# Editing a nanobody against Cas2

The target is an archaeal CRISPR-associated endoribonuclease Cas2, possibly a single domain of it.

Target sequence: MYVIIVYDVNVERVNQVKKFLRRYLTWIQNSVFEGELSEADLEEVKLGLSDIIDGSEDMVVIYRLPSNRSLKKDVLGIDKSCSSEII

Starting nanobody, numbered sequentially rather than by an antibody scheme: EVQLVESGGGVVQPGGSLRLSCAASGSIRSIDASAWYRQAPGKQRELVALILRIGVTISADSVKGRFTISRVNAKDTVYLQMNSLRPEDTALYYCYMLILTGSGLGDYWGQGTLVTVSS

Every structure and effect described here is computed, not measured.

## Step 1: R29K

The binder's R29, in CDR1, becomes lysine. The starting design has no reliable pose on the target, so the arginine has no known partners.

The model expects binding to hold about level. The variant cannot be placed with confidence either, and trading one positive side chain for another probably changes little. The starting design remains the incumbent, the best design so far.

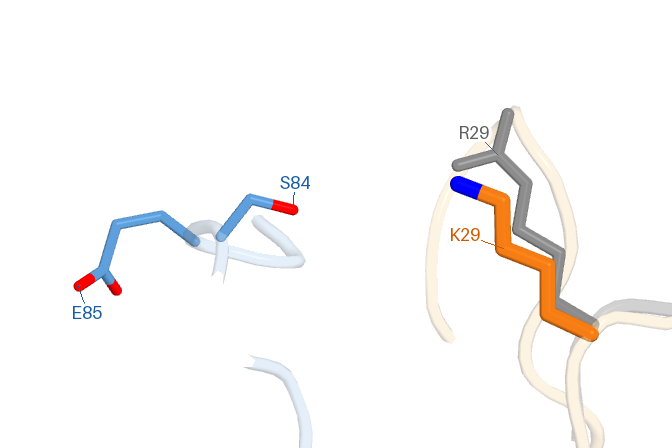
R29K near target S84 and E85, with the old side chain in gray, the new one in orange and target residues in blue. Throughout, dashed lines are the polar contacts of just the one model drawn; the text goes by what most predictions agree on, which may be fewer bonds.

## Step 2: D32N and Y96S

The binder's D32 in CDR1 becomes asparagine, and its Y96 in CDR3 becomes serine. Neither original residue has contacts that can be trusted.

Carrying both replacements, the nanobody is predicted to be a weaker binder than the incumbent. A negative charge and an aromatic ring disappear together, and with the pose still uncertain, the loss cannot be assigned to either. Both replacements are dropped.

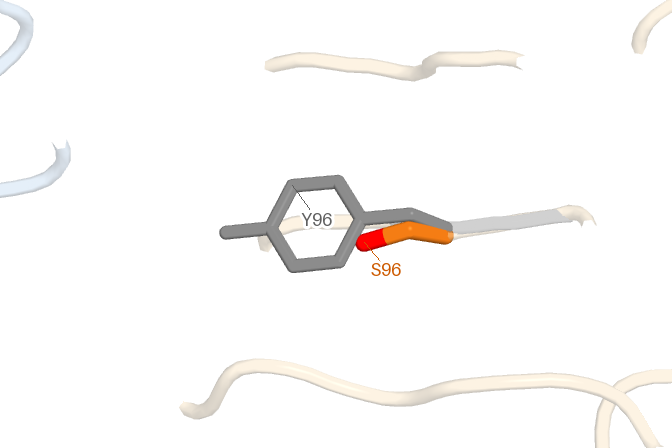
Y96S, with the old binder laid onto the new pose and no target residue close enough to draw.

## Step 3: L50V and L100Y

Two binder leucines change, L50 in CDR2 to valine and L100 in CDR3 to tyrosine. Their earlier partners are unknown for want of a dependable pose.

This variant is predicted to associate with the target far more readily, and a credible pose emerges. V50 rests against target L71, a pairing of aliphatic side chains. Y100 hydrogen-bonds to target K73 and S81 and lies against C82, a role that suits a broad ring with a polar tip. Either replacement or both may be responsible, and the pair is carried forward in the new incumbent.

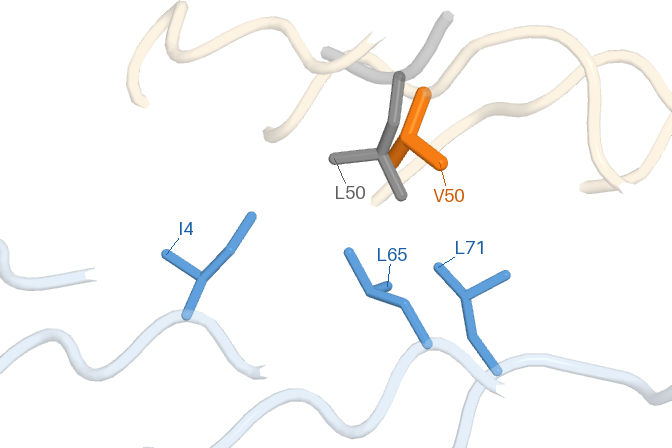
L50V beside target I4, L65 and L71.

## Step 4: V56P

The binder's V56, in CDR2, sits against target V32 and is replaced by proline.

The modelled variant binds more loosely. P56 still touches target V32 and also reaches I28, so the contacts do not explain the decline. Proline restricts the backbone and has no amide hydrogen, which may strain the loop. Valine stays.

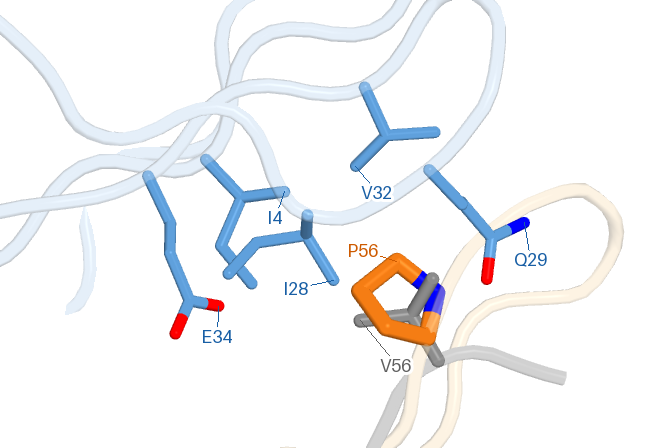
V56P with target I4, I28, Q29, V32 and E34.

## Step 5: D32E

The binder's D32 becomes glutamate. The aspartate nestles against target Y63 and K73, with a hydrogen bond to the first and a salt bridge to the second.

Predicted affinity diminishes. E32 keeps the salt bridge but loses the hydrogen bond and the close packing in this structure. The charge is unchanged, so the extra methylene probably makes the fit less comfortable. The incumbent keeps its aspartate.

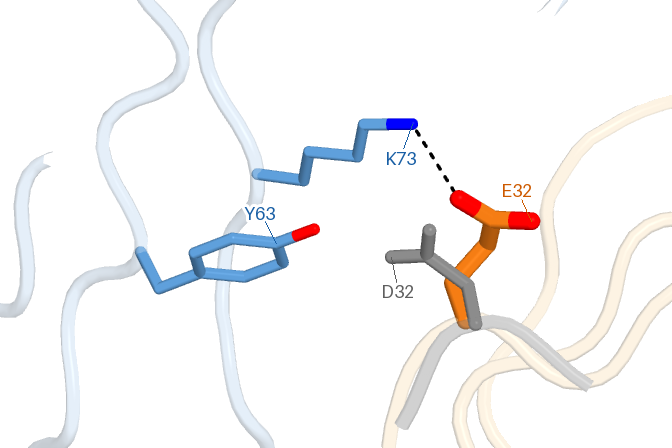
D32E next to target Y63 and K73.

## Step 6: A33V

The binder's A33, in CDR1, only grazes target L71. It becomes valine.

With A33V in place, the binder is expected to underperform the incumbent. V33 contacts target Y63 and L71, and new contacts form with target I28, Q29 and S70. However, binder D32 stops packing against target K73, and binder Y37 loses its packing and backbone hydrogen bond with target R69. The added bulk seems to displace useful interactions, so alanine is retained.

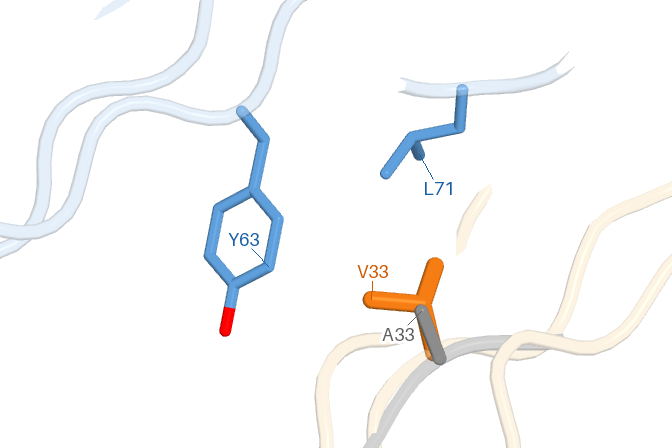
A33V alongside target Y63 and L71.

## Step 7: L52Y

The binder's L52, in CDR2, lies on the target's strands at I4 and Y63. It is replaced by tyrosine.

The model expects binding to fall steeply, and it no longer finds a convincing pose. A large, rigid ring with a hydroxyl probably cannot fit the hydrophobic space that leucine occupies. The replacement is discarded.

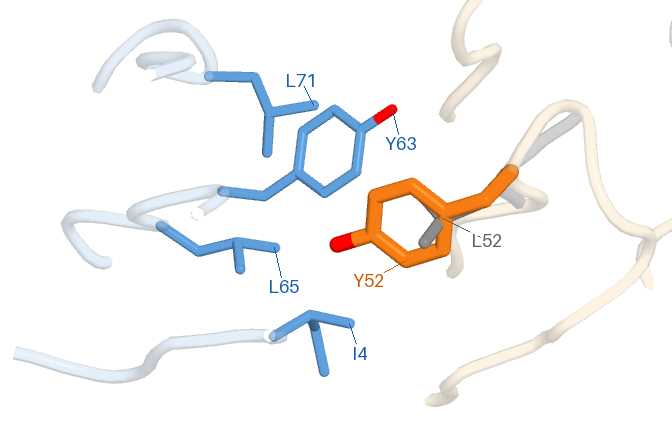
L52Y, with the variant's side chain shown near target I4, Y63, L65 and L71.

## Step 8: Y100N and D107G

In the binder's CDR3, Y100 becomes asparagine and D107 becomes glycine. The tyrosine hydrogen-bonds to target K73 and S81 and touches C82, while the aspartate just brushes target S70.

Carrying this pair, the nanobody is predicted to bind about as well as the incumbent. Neither new residue makes a lasting contact, and the pose shifts. Binder Y37 gains packing and a backbone hydrogen bond with target P66, and binder L47 meets target Y2. Meanwhile, binder D32 loses its hydrogen bond to target Y63 and its packing on Y63 and K73. The new arrangement may offset the missing tyrosine, though the two replacements cannot be judged separately. The incumbent stands.

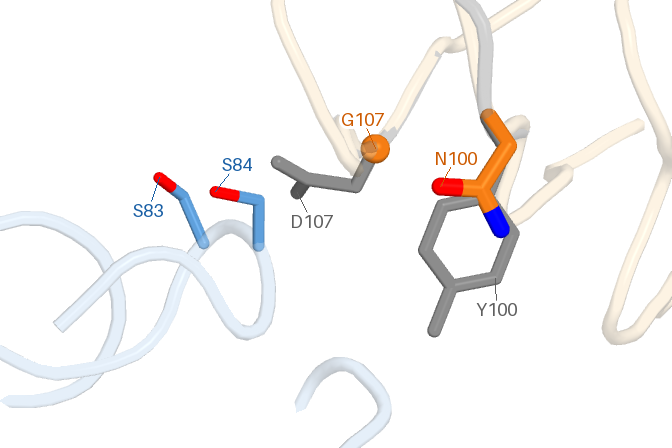
Y100N and D107G with target S83 and S84, the old binder laid onto the new pose.

## Step 9: T101I

The binder's T101, in CDR3, has no persistent contact with the target. It becomes isoleucine.

The variant is predicted to associate more readily than the incumbent. I101 makes no lasting contact either, so the interface offers no direct explanation, although an effect on the shape of CDR3 is possible. T101I joins L50V and L100Y in the new incumbent.

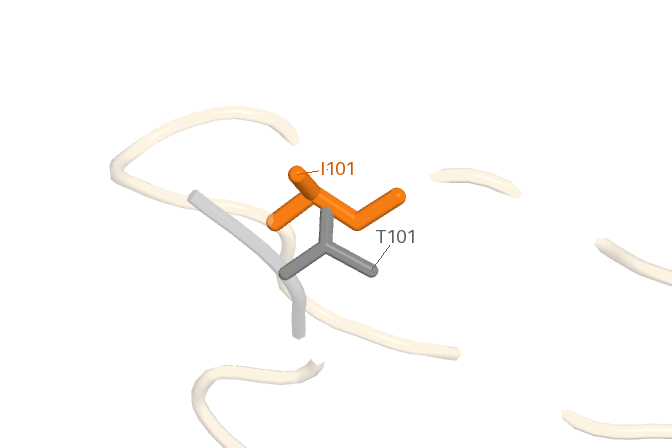
T101I, with no target residue near enough to be drawn.

## Step 10: I54A

The binder's I54, in CDR2, leans on target V6 and is shortened to alanine.

The result is predicted to bind far more loosely. A54 makes no stable contact. Binder R53 settles against target S81, but binder Y37 and L47 lose their packing on target R69 and S67, respectively. Isoleucine's hydrophobic reach probably helps seat the whole nanobody, and it is kept.

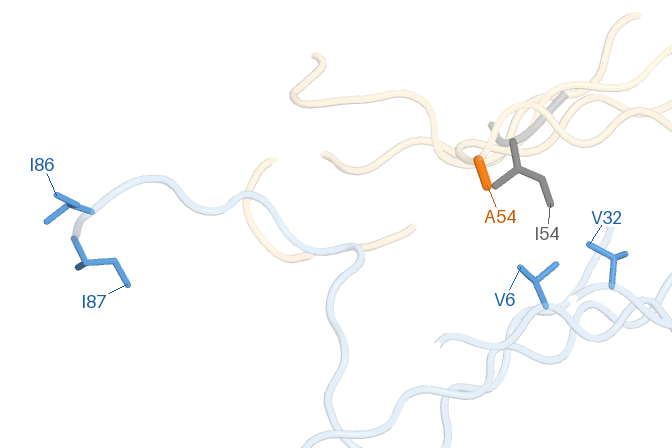
I54A amid target V6, V32, I86 and I87.

## Step 11: Y100R

The binder's Y100 becomes arginine. In the current incumbent, the tyrosine hydrogen-bonds to target K73 and rests on C82.

Computed affinity drops sharply. R100 brings a positive charge close to that of target K73, and repulsion is a likely contributor. Binder D32 also loses its packing against target Y63 and K73, and binder L47 parts from target S67. Tyrosine remains.

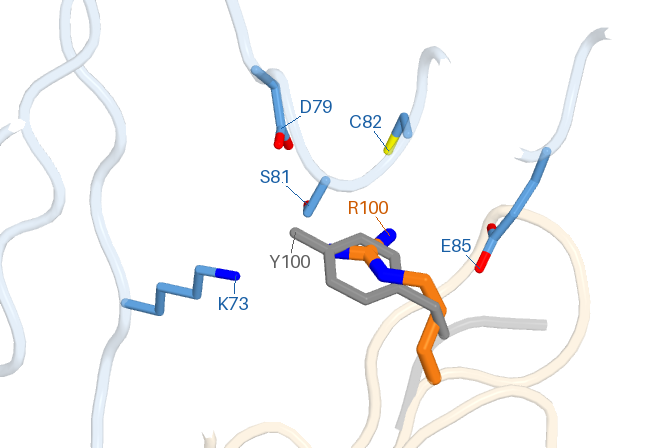
Y100R with target K73, D79, S81, C82 and E85.

## Step 12: D32E and R53Y

The binder's D32 becomes glutamate, and its R53 in CDR2 becomes tyrosine. D32 packs against target Y63 and K73, with its hydrogen bond and salt bridge, while R53 has only a glancing contact with target S81.

With both in place, the binder is predicted to fall short of the incumbent. Here E32 preserves all the aspartate's interactions, and Y53 finds no regular partner, so the contacts explain little. D32E alone lowered predicted binding in step 5 and may contribute again, which leaves the effect of R53Y uncertain. Neither is adopted.

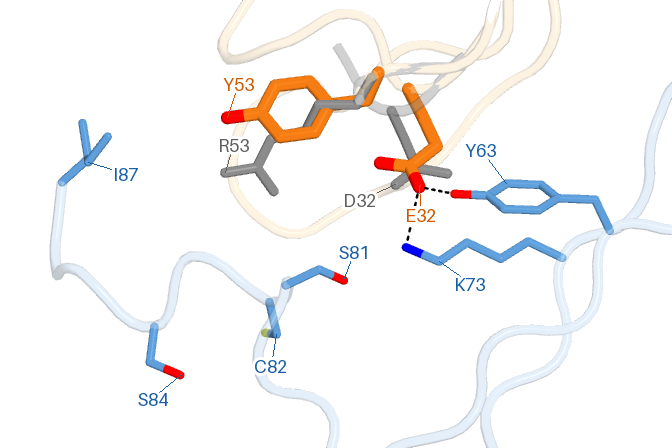
D32E and R53Y with target Y63, K73, S81, C82, S84 and I87.

## Step 13: Y96R and Y100P

The binder's Y96 becomes arginine and its Y100 becomes proline. Y96 covers target S70 and L71 and hydrogen-bonds to the L71 backbone, while Y100 engages target K73 and C82.

The model expects a large fall in binding, and the pose becomes unreliable. Two aromatic contacts vanish at once, and proline may also distort CDR3. The share of each replacement is unknown, and both tyrosines stay.

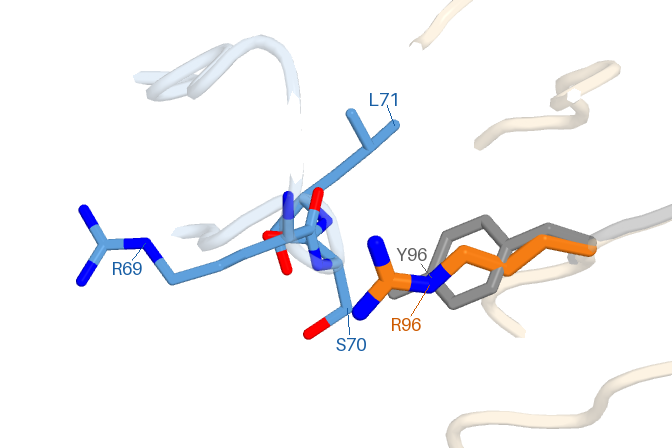
Y96R near target R69, S70 and L71, with the variant laid onto the earlier design's pose.

## Step 14: D32Y

The binder's D32, which hydrogen-bonds to target Y63 and forms a salt bridge with K73, is replaced by tyrosine.

Carrying D32Y, the nanobody is predicted to be a much weaker binder, and it cannot be placed with confidence. Tyrosine has no charge to pair with the lysine and probably crowds the site. Together with the glutamate variants, this suggests that both charge and small size matter, and D32 is retained.

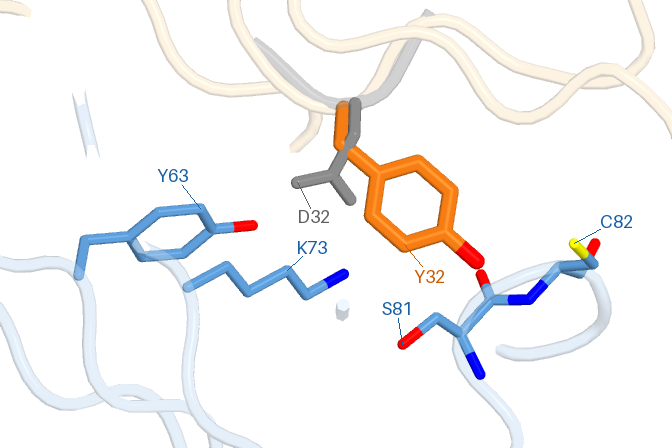
D32Y with target Y63, K73, S81 and C82, the variant laid onto the earlier design's pose.

## Step 15: Y100H

The binder's Y100, in contact with target K73 and C82, becomes histidine.

This variant is expected to associate less readily. H100 only skims target K73, and a new contact between binder L47 and target L65 does not make up the difference. The smaller ring probably cannot span the distance that tyrosine does. The incumbent is unchanged.

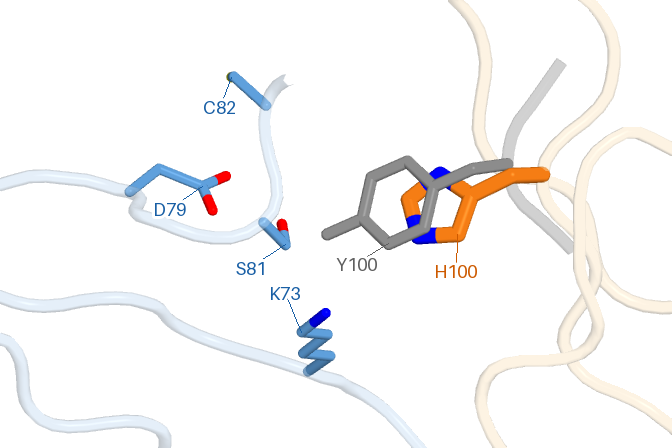
Y100H beside target K73, D79, S81 and C82.

## Step 16: Y100M

Methionine takes the place of the binder's Y100, whose partners are target K73 and C82.

In the prediction, the variant binds much more loosely. M100 holds no consistent contact, plausibly because the flexible chain has neither a flat ring nor a hydroxyl. Tyrosine is kept. Only in step 8, with D107G and a shifted pose, does its removal leave predicted binding intact.

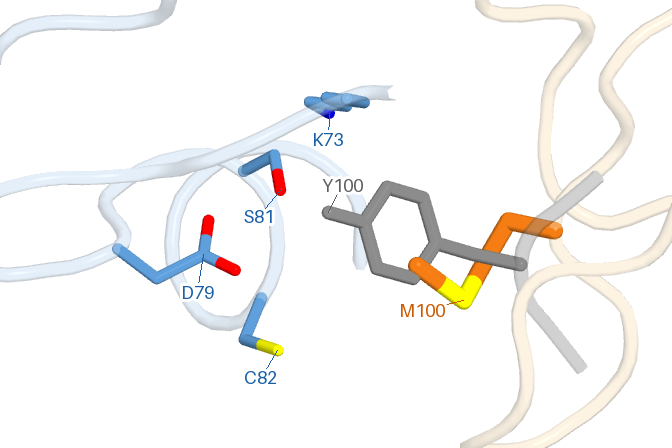
Y100M among target K73, D79, S81 and C82.

## Step 17: V56S

The binder's V56, resting on target V32, becomes serine.

Predicted affinity is greatly diminished. S56 hydrogen-bonds to target Q29 and binder I58 gains a contact with target E34, but the packing on target V32 is gone. A polar bond seems a poor exchange for hydrophobic cover here. Since proline keeps that cover and also falls short, valine's shape probably matters too, and it stays.

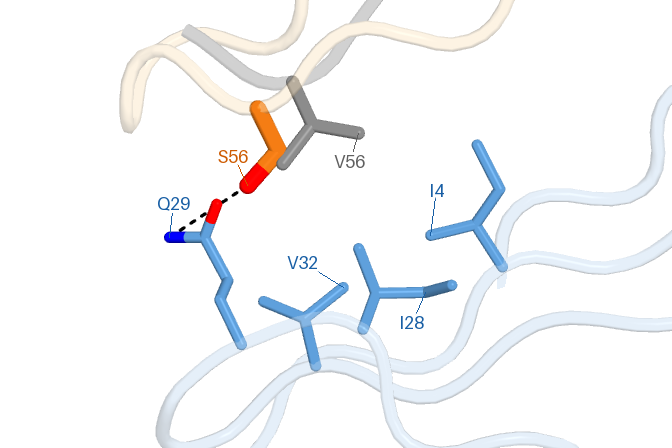
V56S with target I4, I28, Q29 and V32.

## Step 18: I58Y

The binder's I58, in CDR2, touches target I4 and is replaced by tyrosine.

With I58Y in place, the nanobody is predicted to outbind the incumbent by a wide margin. Y58 lies against target Y2 and L65, while binder V56 takes up the contact with target I4 and binder L47 reaches target L65. The hydrogen bond to the target's L71 backbone passes from binder Y96 to binder Y37. The ring probably extends the hydrophobic interface while its neighbours settle around it. The replacement is kept.

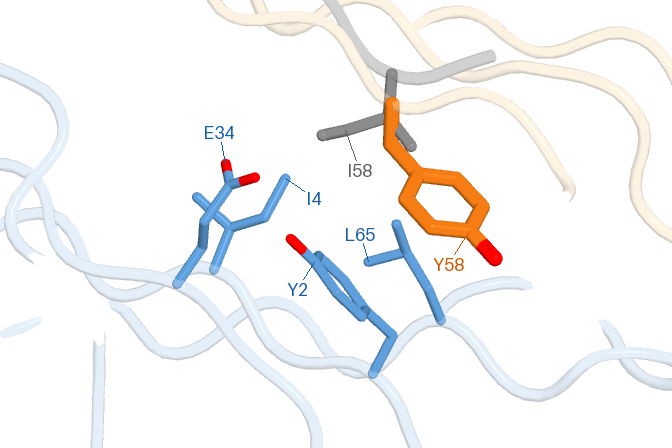
I58Y near target Y2, I4, E34 and L65.

## The resulting design

The best design overall carries L50V, I58Y, L100Y and T101I. It has a confidently modelled interface and is predicted to bind far better than the starting nanobody.

Final sequence: EVQLVESGGGVVQPGGSLRLSCAASGSIRSIDASAWYRQAPGKQRELVAVILRIGVTYSADSVKGRFTISRVNAKDTVYLQMNSLRPEDTALYYCYMLIYIGSGLGDYWGQGTLVTVSS

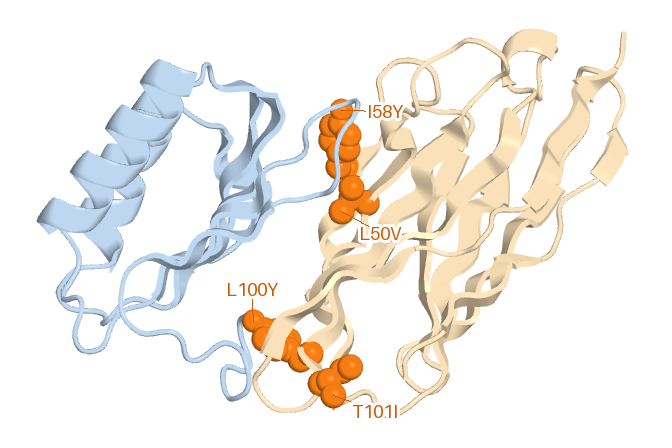
The whole final complex, with the target in pale blue, the binder in pale orange and the side chains that differ from the start as orange spheres.

## What this target wants from a binder

The predictions favor hydrophobic side chains of well-matched size across the target's strands and the adjoining loop. CDR2 supplies most of them: V50 on target L65 and L71, L52 on target I4 and Y63, I54 on target V6 and I87, V56 on target I4 and V32, and Y58 on target Y2 and L65.

Around target K73, they favor a short acid at binder position 32, which also hydrogen-bonds to target Y63, and a tyrosine at binder position 100, which hydrogen-bonds to the lysine and rests on target S81 and C82. Isoleucine is preferred to threonine at binder position 101, for reasons the contacts do not show.

Other modelled contacts are not tested individually. The binder's framework residues Y37, Q44 and L47, with Y96 and L98 from CDR3, hold the target loop from L65 to L71. Binder R53 hydrogen-bonds to the backbone of target S84 and I87, and binder R29 touches target C82.

The predictions argue against extra bulk at binder positions 32, 33 and 52, alanine at 54, serine or proline at 56, and histidine or methionine alone at 100. They also disfavor a positive charge at 100, beside target K73. A new contact seems to be favored only when the surrounding interface can accommodate it.